# Antibody Fv variants against folylpolyglutamate synthase/dihydropteroate synthase

The target was folylpolyglutamate synthase/dihydropteroate synthase from Pseudomonadota.

Target sequence: MAPKNNPLKLNPLQLRTLTILQGLASIPGTAVQEPNGEITIVQFPQPHGDHFHLGNAVVATKDTTGLFNEAVWNALARKGLARTDWPHRITLTIDGLQYNTGLAGEIFHASGH

Starting Fv, numbered sequentially along each chain: VH: QVQLQESGPGLVKPSETLSLTCTVSGFSDTKLLIHWVRQAPGKGLEWLGVITLTGWSLYNTPFTSRLTISVDTSKNQFSLKLSSVTAADTAVYYCARQEYNAFDHWGQGTLVTVSS VL: EIVLTQSPDFQSVTPKEKVTITCRASQSVDELLHWYQQKPDQSPKLLIKHASTLESGIPSRFSGSGSGTDFTLTINSLEAEDAATYYCQQSDGSSLTFGQGTKLEIK

Here is the predicted structure of the unmutated complex.
């Protein structure tokens, strides 16, 4: 079990939301890489009921509530993890892409059915 | 300044689909998020879901199999469809605008009765 | 889901008195707690956002306080028009939830 390192003091909703954004950034079709290496999230996958797919992972739709929370977007931007155009698009900075939230195992489930 | 108005049939038969429209006017920017909230007679408020102008949506967990929220930006209209209704779905249905996490503008609500 | 429990469920109150309504969250919601007033046959009306910020156009006799799990709505010097049901609502959890409501009636 890797220790959780949270030097920017993200609260649970901010950590969960950043984790989701990092997953979206890794999937072609939901994100666009900018020339400077930052990644802009431009589209969300269509959910299948109470979940959606990210590559081989399954994510509960309820874990995405922070994407609809302007205070979360503002907090990520204030902490240097994102640049925002609320509510249309959000860009993860290099720091945002690399921030270890410790939640990937809790949020991204294997689609083994 | 922002105005929301719900419309749709007041009576729906069990097992059928409830269909409502929220028409939004008076907004001047693109930061519109619309929520649907319902209230059974004599009961409290229940959040159903949210949608953005680009069609991103999120539904409250109990409704994920029955609820569809959609937007037609050419008409400034947001739609709610709830399938397989029962008497438990009888409620006043509201649409509301989110501004900075709170619901600052609400429609007047429309009562939908589910009865045979 | 985050459960919001209001207290009391119902209170009969005398005009000019101070009224206090509480909302307790089952887990921390930081300051993402909002208060609404609903009069009979009307839609909810936002009173307080982010625990303590008074919405524009709301009388100053209304105030809110708290953070984390314990929140309070206070009405100083109650007016007859304040007879209504009051709801707290959180926007921090995985879904948005409302308290069960507190109904105030005038004696």
């Amino acid at each position: 079990m890797a220790p959780k390192n949270n030097p920017l003091k993200l609260n649970p909703l901010q950590l969960r939301t950043l984790t989701i954004l990092q997953g979206l950034a890794s999937i072609p079709g939901t994100a666009v890489q900018e020339p400077n290496g930052e990644i802009t999230i431009v589209q969300f996958p269509q959910p299948h009921g109470d979940h959606f797919h990210l590559g081989n992972a399954v994510v509960a739709t309820k874990d995405t509530t922070g994407l609809f929370n302007e205070a979360v977007w503002n907090a990520l931007a204030r902490k240097g993890l994102a640049r925002t155009d609320w509510p249309h698009r959000i860009t993860l900075t290099i720091d945002g892409l690399q921030y270890n939230t410790g939640l990937a195992g809790e949020i991204f489930h294997a689609s083994g059915h | 300044q922002v105005q929301l108005q719900e419309s749709g049939p007041g009576l729906v038969k069990p097992s059928e689909t409830l269909s409502l429209t929220c028409t939004v006017s008076g907004f001047s920017d693109t930061k519109l998020l619309i929520h649907w909230v319902r209230q059974a007679p004599g009961k409290g408020l229940e959040w159903l879901g949210v949608i953005t102008l680009t069609g991103w949506s999120l539904y409250n967990t109990p409704f994920t199999s029955r609820l569809t929220i959609s937007v037609d930006t050419s008409k400034n209209q947001f739609s709610l469809k709830l399938s397989s209704v029962t008497a438990a779905d009888t409620a006043v249905y509201y649409c509301a605008r989110q501004e900075y996490n709170a619901f600052d503008h609400w429609g007047q609500g429309t009562l939908v009765t589910v009865s045979s | 889901e985050i459960v919001l429990t209001q207290s009391p469920d119902f209170q009969s109150v005398t005009p000019k008195e101070k009224v206090t309504i509480t909302c307790r969250a089952s887990q921390s919601v930081d300051e993402l707690l909002h208060w609404y007033q609903q009069k009979p046959d009307q839609s909810p009306k936002l009173l307080i956002k982010h625990a303590s910020t008074l919405e524009s156009g709301i009388p100053s006799r209304f105030s809110g306080s708290g953070s984390g799990t314990d929140f309070t709505l206070t009405i100083n010097s109650l007016e007859a028009e304040d007879a209504a049901t009051y709801y707290c609502q959180q926007s921090d959890g995985s879904s948005l939830t409302f308290g069960q409501g507190t109904k105030l009636e005038i004696k």

All structures and binding changes here came from a computational model of the interface, and none was measured.

## Round 1: VH S to F at position 57, VL D to Y at 92 and S to D at 94

VH S57, in CDR-H2, only grazed target F68. In CDR-L3, VL D92 brushed target L13, and VL S94 rested against target K62. The modeled complex suggested that the three mutations together tightened binding greatly, and this variant became the running best.

VH F57 now packed against target P47, VL Y92 lay against target N11 and L13, and VL D94 added a salt bridge to target K62. Elsewhere, VH N101 gained a hydrogen bond to the target A71 backbone, while VH K31 lost target W86 and VH T64 lost target D50. Aromatic packing and charge pairing plausibly helped, though this round could not divide the credit.

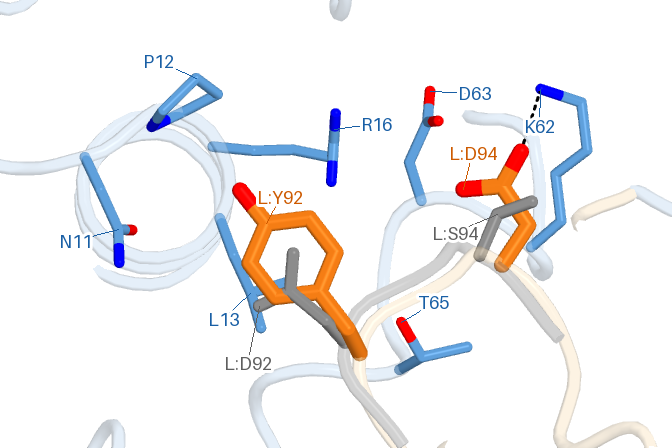
VL S to D at position 94 and D to Y at 92 near target N11, L13 and K62, with old side chains gray, new ones orange and target residues blue. Throughout, dashed lines are the polar contacts of just the one model drawn; the discussion ignores those that don't recur across predictions.

## Round 2: VH F to S at position 57

This mutation put serine back in place of the ring lying on target P47. Benchmarked against the running best, the variant ranked far lower for predicted binding. It had no reliable pose to inspect, but it isolated VH F57 as important, probably because an aromatic face stacks well on proline.

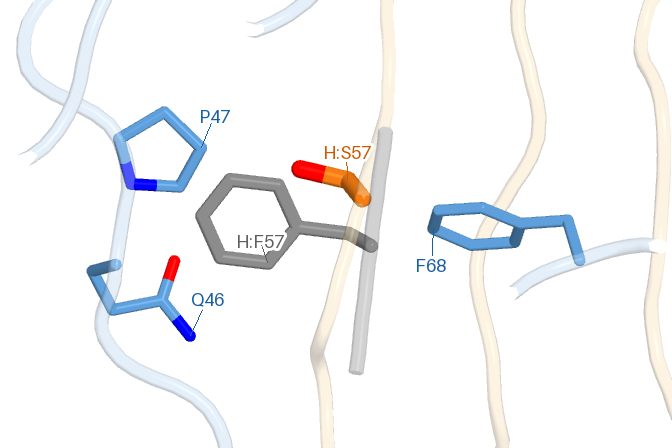
VH F to S at position 57, with target Q46, P47 and F68.

## Round 3: VH W to F at position 56

VH W56, in CDR-H2, sat against target F44 and F68. The thing to know about phenylalanine here is that it sharply weakened the predicted interaction. The model could not place the variant confidently. Aromatic character alone was apparently insufficient, perhaps because spanning those target rings took the larger indole.

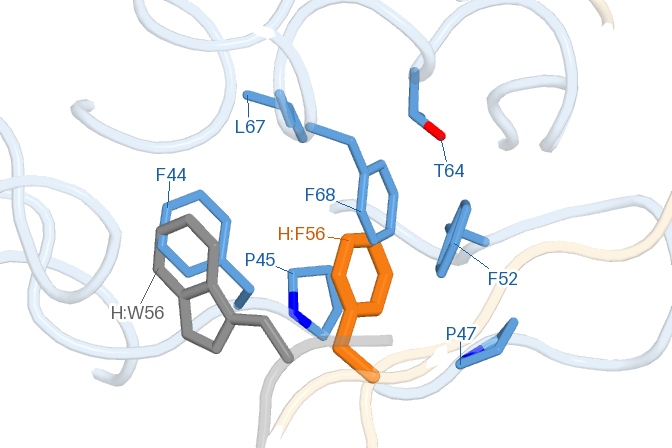
VH W to F at position 56, among target F44, P47 and F68.

## Round 4: VH W to V at position 56

Let's talk about valine in place of the same tryptophan beside target F44 and F68. It hurt predicted binding badly, and no dependable pose emerged. A short, branched side chain would keep the site hydrophobic but probably leave much of it unfilled.

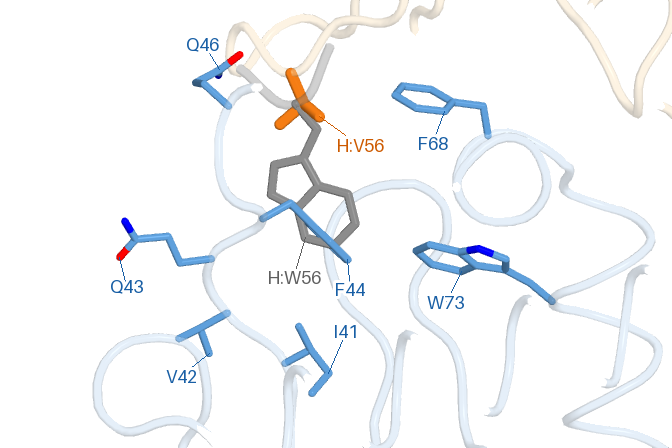
VH W to V at position 56, near target V42, F44 and F68.

## Round 5: VH T to I at position 30, VL Y to R at 92 and D to S at 94

VH T30, in CDR-H1, hydrogen-bonded to target H88 through backbone and side chain. VL Y92 covered target N11 and L13, and VL D94 paired with target K62. The three mutations together: a much worse predicted binder.

The pose was uncertain, and no single mutation could be blamed. Losing the threonine hydroxyl, breaking the salt bridge and placing a charge beside leucine were all plausible costs.

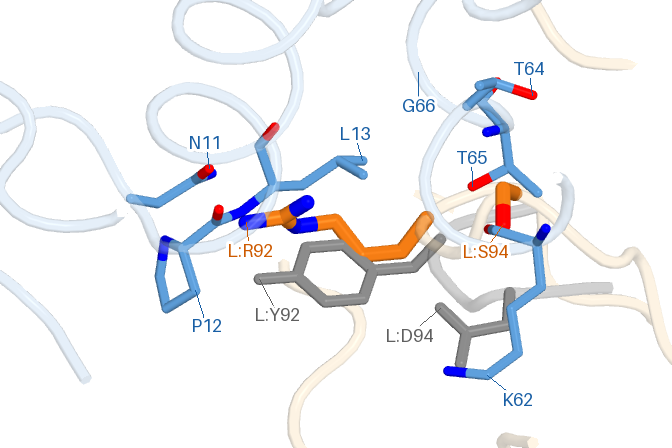
VL Y to R at position 92 and D to S at 94, overlaid on the earlier pose near target N11, L13 and K62.

## Round 6: VH N to M at position 101

VH N101, in CDR-H3, hydrogen-bonded to target N69 and the backbone of target A71. Bearing methionine instead, the Fv was predicted to bind far less strongly. No trustworthy pose was available, but a thioether cannot reproduce an amide's hydrogen bonding, which likely mattered at this polar patch.

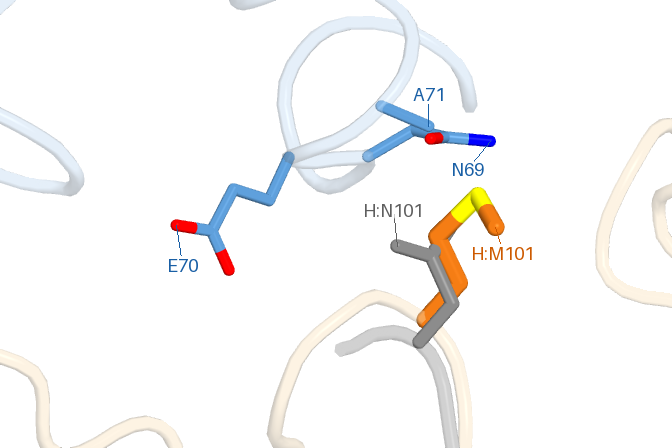
VH N to M at position 101, beside target N69, E70 and A71.

## Round 7: VH K to A at position 31, W to T at 56 and N to Y at 101

VH K31 leaned on target P87, VH W56 met target F44 and F68, and VH N101 bonded to target N69 and A71. The modeled complex suggested that this combination loosened binding greatly versus the running best.

Its placement was unreliable. The outcome agreed with the single mutations at VH 56 and 101, so it revealed little about alanine at VH 31.

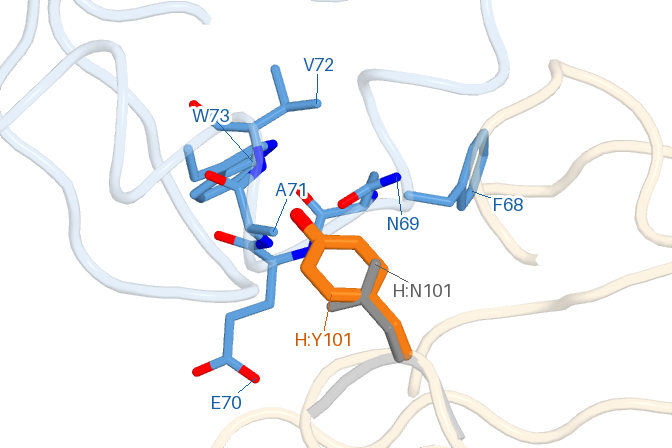
VH N to Y at position 101, superimposed on the earlier pose near target N69, E70 and A71.

## Round 8: VH T to I at position 30, L to V at 58 and N to G at 101

VH L58, in CDR-H2, nestled against target T61, T65 and F68, while VH T30 bonded to target H88 and VH N101 to target N69 and A71. Compared with the running best, this variant ranked far lower for computed binding.

The model settled on no clear pose. Valine may have fallen short of the helical surface that leucine reached, but removing the VH 101 amide or changing VH 30 could also have caused the drop.

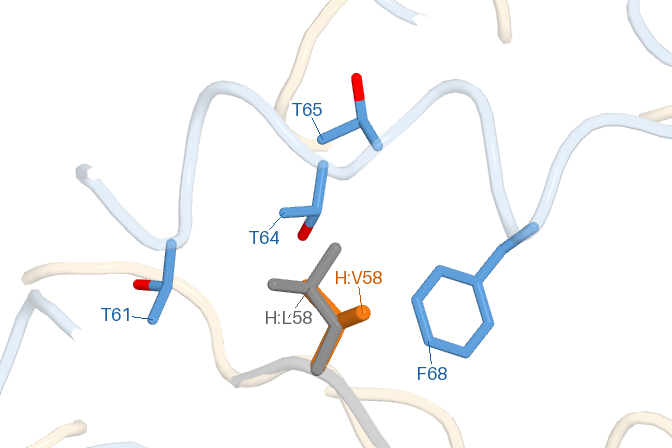
VH L to V at position 58, laid onto the earlier pose beside target T61, T65 and F68.

## Round 9: VH T to I at position 30, VL Y to R at 92 and D to N at 94

These mutations replaced VH T30 at target H88, VL Y92 at target N11 and L13, and VL D94 at target K62. The thing to know about this set is that it greatly weakened the predicted interaction.

The geometry remained unresolved. Asparagine kept aspartate's shape without its charge, but the two mutations shared with round 5 prevented a clean test of the salt bridge.

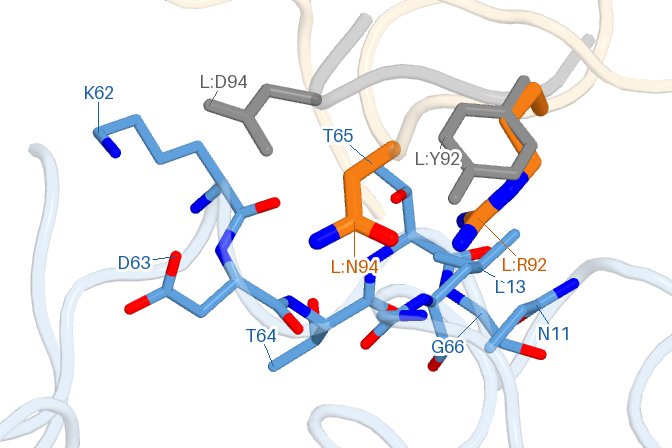
VL Y to R at position 92 and D to N at 94, overlaid on the earlier pose with target N11, L13 and K62.

## Round 10: VH K to W at position 31

Let's talk about tryptophan replacing the CDR-H1 lysine that touched target P87. It hurt predicted binding severely and left no convincing pose. A rigid indole may not have fitted where a slender, flexible lysine did, even with a proline available for stacking.

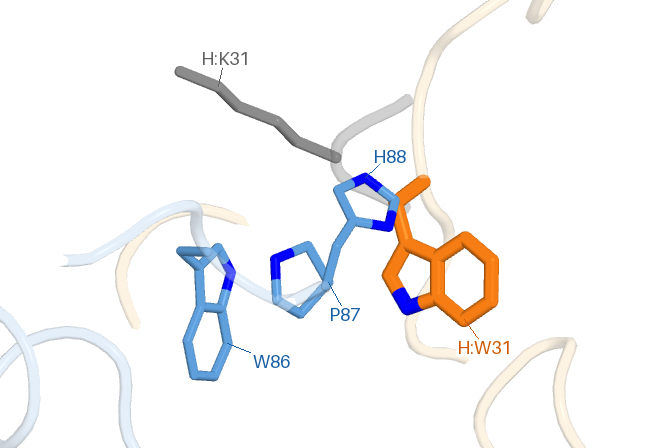
VH K to W at position 31, near target W86, P87 and H88.

## Round 11: VH W to F at position 56 and F to T at 57, VL D to I at 94

VH W56 contacted target F44 and F68, VH F57 covered target P47, and VL D94 paired with target K62. The prediction for this trio: a far worse binder.

New contacts could not be assigned with confidence. Phenylalanine at VH 56 had already been costly alone, and losing the neighboring ring and the salt bridge may have added to that.

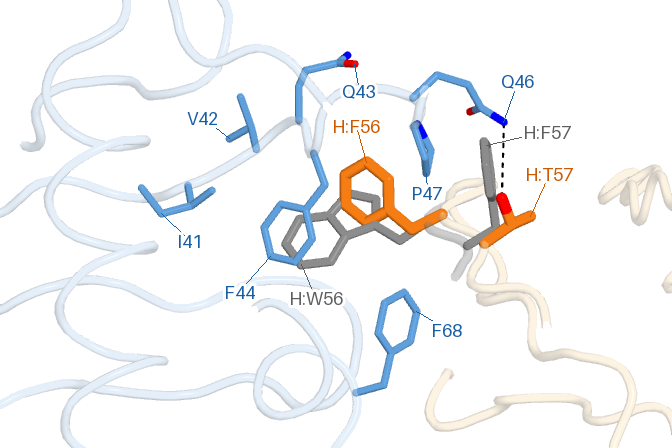
VH W to F at position 56 and F to T at 57, with target F44, P47 and F68.

## Round 12: VL D to Y at position 30

VL D30, in CDR-L1, hydrogen-bonded to target N11. Bearing tyrosine there, the Fv was predicted to bind much less strongly, so the round 1 design remained the running best.

VL Y30 packed against target N11 and P12, but the hydrogen bond was gone. The added surface apparently did not compensate for losing a short polar partner for the asparagine.

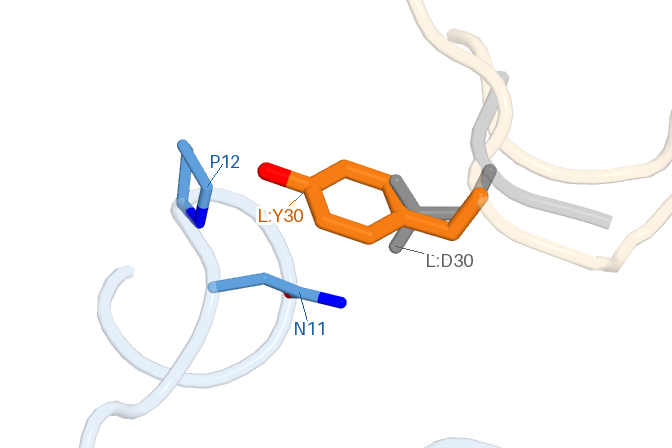
VL D to Y at position 30, beside target N11 and P12.

## Round 13: VH T to K at position 54

VH T54, in CDR-H2, had no consistent contact with the target. The modeled complex suggested that lysine tightened binding greatly, and the mutation was carried into the running best.

VH K54 lay along target H88 and hydrogen-bonded to its backbone, while VH W56 gained packing with target V42 and H88. Lysine's length probably let it bridge a gap that threonine could not. It also came near the positively charged target R89, but any repulsion was apparently outweighed.

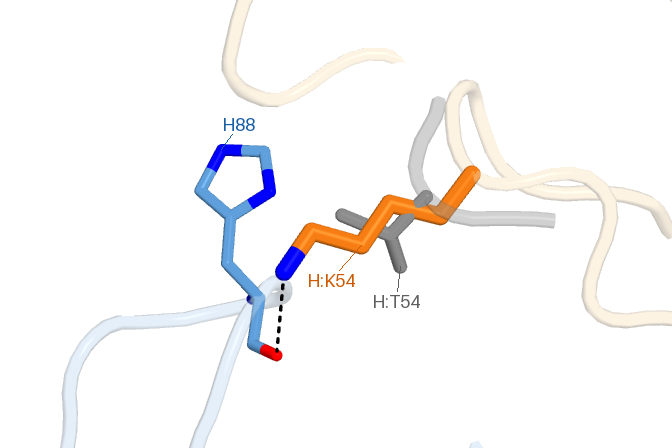
VH T to K at position 54, with target H88.

## Round 14: VH L to Q at position 58, VL Y to W at 92 and D to F at 94

VH L58 touched target T61, T65 and F68. VL Y92 covered target N11 and L13, now also hydrogen-bonding to the latter's backbone, and VL D94 paired with target K62. Benchmarked against the new running best, the variant ranked far lower for predicted binding.

Without a credible pose, the cause stayed open. Glutamine brought polarity to a packing site, tryptophan lacked tyrosine's hydroxyl, and phenylalanine could not form a salt bridge.

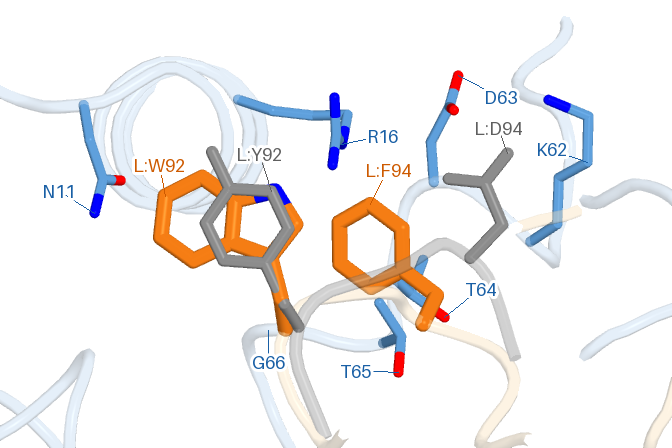
VL Y to W at position 92 and D to F at 94, superimposed on the earlier pose near target N11, R16 and K62.

## Round 15: VL G to T at position 93

VL G93, in CDR-L3, used its backbone to hydrogen-bond to target T65. The thing to know about threonine here is that it weakened the computed interaction drastically. The variant could not be positioned reliably. Glycine may have allowed a loop shape or close approach that a branched side chain prevented.

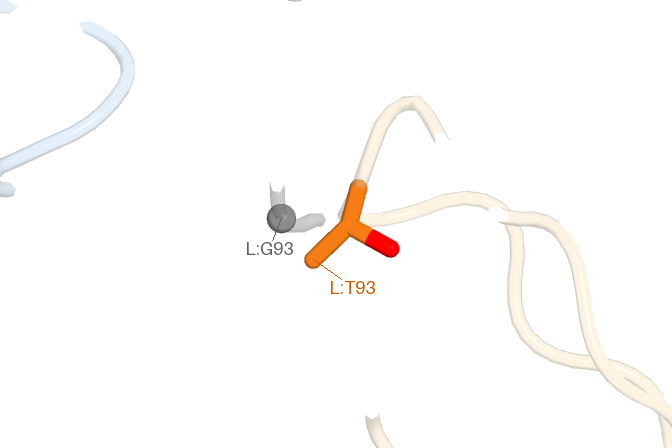
VL G to T at position 93, with no target residue near enough to be drawn.

## Round 16: VH T to V at position 30

Let's talk about valine replacing VH T30, which in the running best bonded to target H88 only through its backbone. It hurt predicted binding greatly.

VH V30 merely skimmed target H88, and VH K54 no longer sat near target R89. The contacts did not fully explain this, since valine offers the same backbone. The threonine hydroxyl may have helped hold the loop in position.

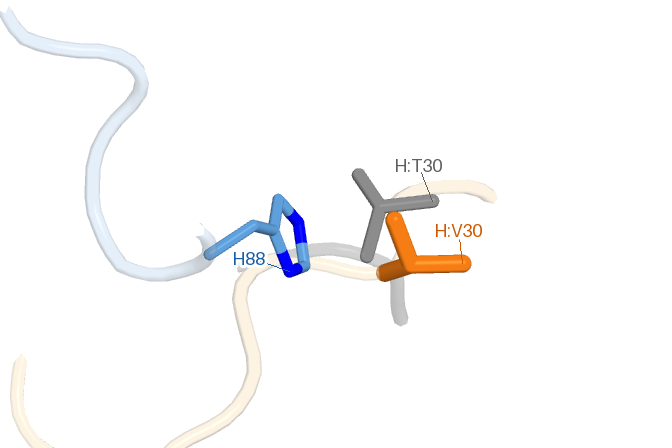
VH T to V at position 30, beside target H88.

## The overall best design

The round 13 variant ranked best, far above the start for predicted binding and with a confidently modeled interface. It carried VH T to K at position 54 and S to F at 57, plus VL D to Y at 92 and S to D at 94.

Final sequence: VH: QVQLQESGPGLVKPSETLSLTCTVSGFSDTKLLIHWVRQAPGKGLEWLGVITLKGWFLYNTPFTSRLTISVDTSKNQFSLKLSSVTAADTAVYYCARQEYNAFDHWGQGTLVTVSS VL: EIVLTQSPDFQSVTPKEKVTITCRASQSVDELLHWYQQKPDQSPKLLIKHASTLESGIPSRFSGSGSGTDFTLTINSLEAEDAATYYCQQSYGDSLTFGQGTKLEIK

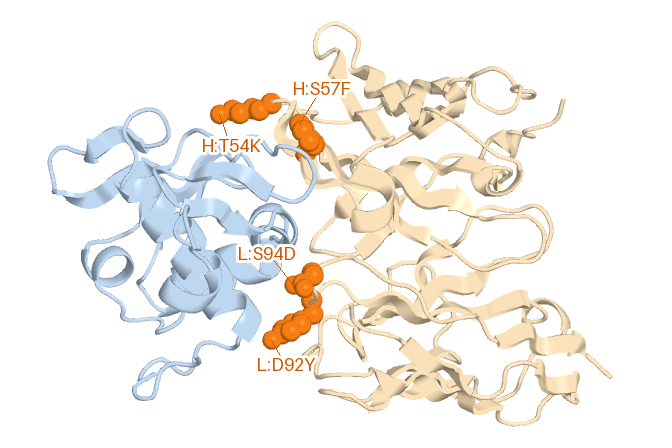
The whole final complex, with the target pale blue, the binder pale orange and side chains that differ from the start as orange spheres.

## What this target wanted from a binder

The predictions favored a large aromatic surface in CDR-H2, with VH W56 against target F44 and F68 and VH F57 on target P47. They also favored specific polar partners: a long VH K54 and a hydroxyl-bearing VH T30 near target H88, the VH N101 amide at target N69 and A71, and VL D30 at target N11. Single mutations supported each of these, along with keeping VH K31 and VL G93.

Hydrophobic VH L58, aromatic VL Y92 and acidic VL D94 opposite target K62 also suited the modeled interface, although they were only ever changed in combinations.

The predictions argued against shrinking the CDR-H2 aromatics, trading hydrogen-bonding groups for hydrophobic surface, and adding bulk at VH 31 or VL 93.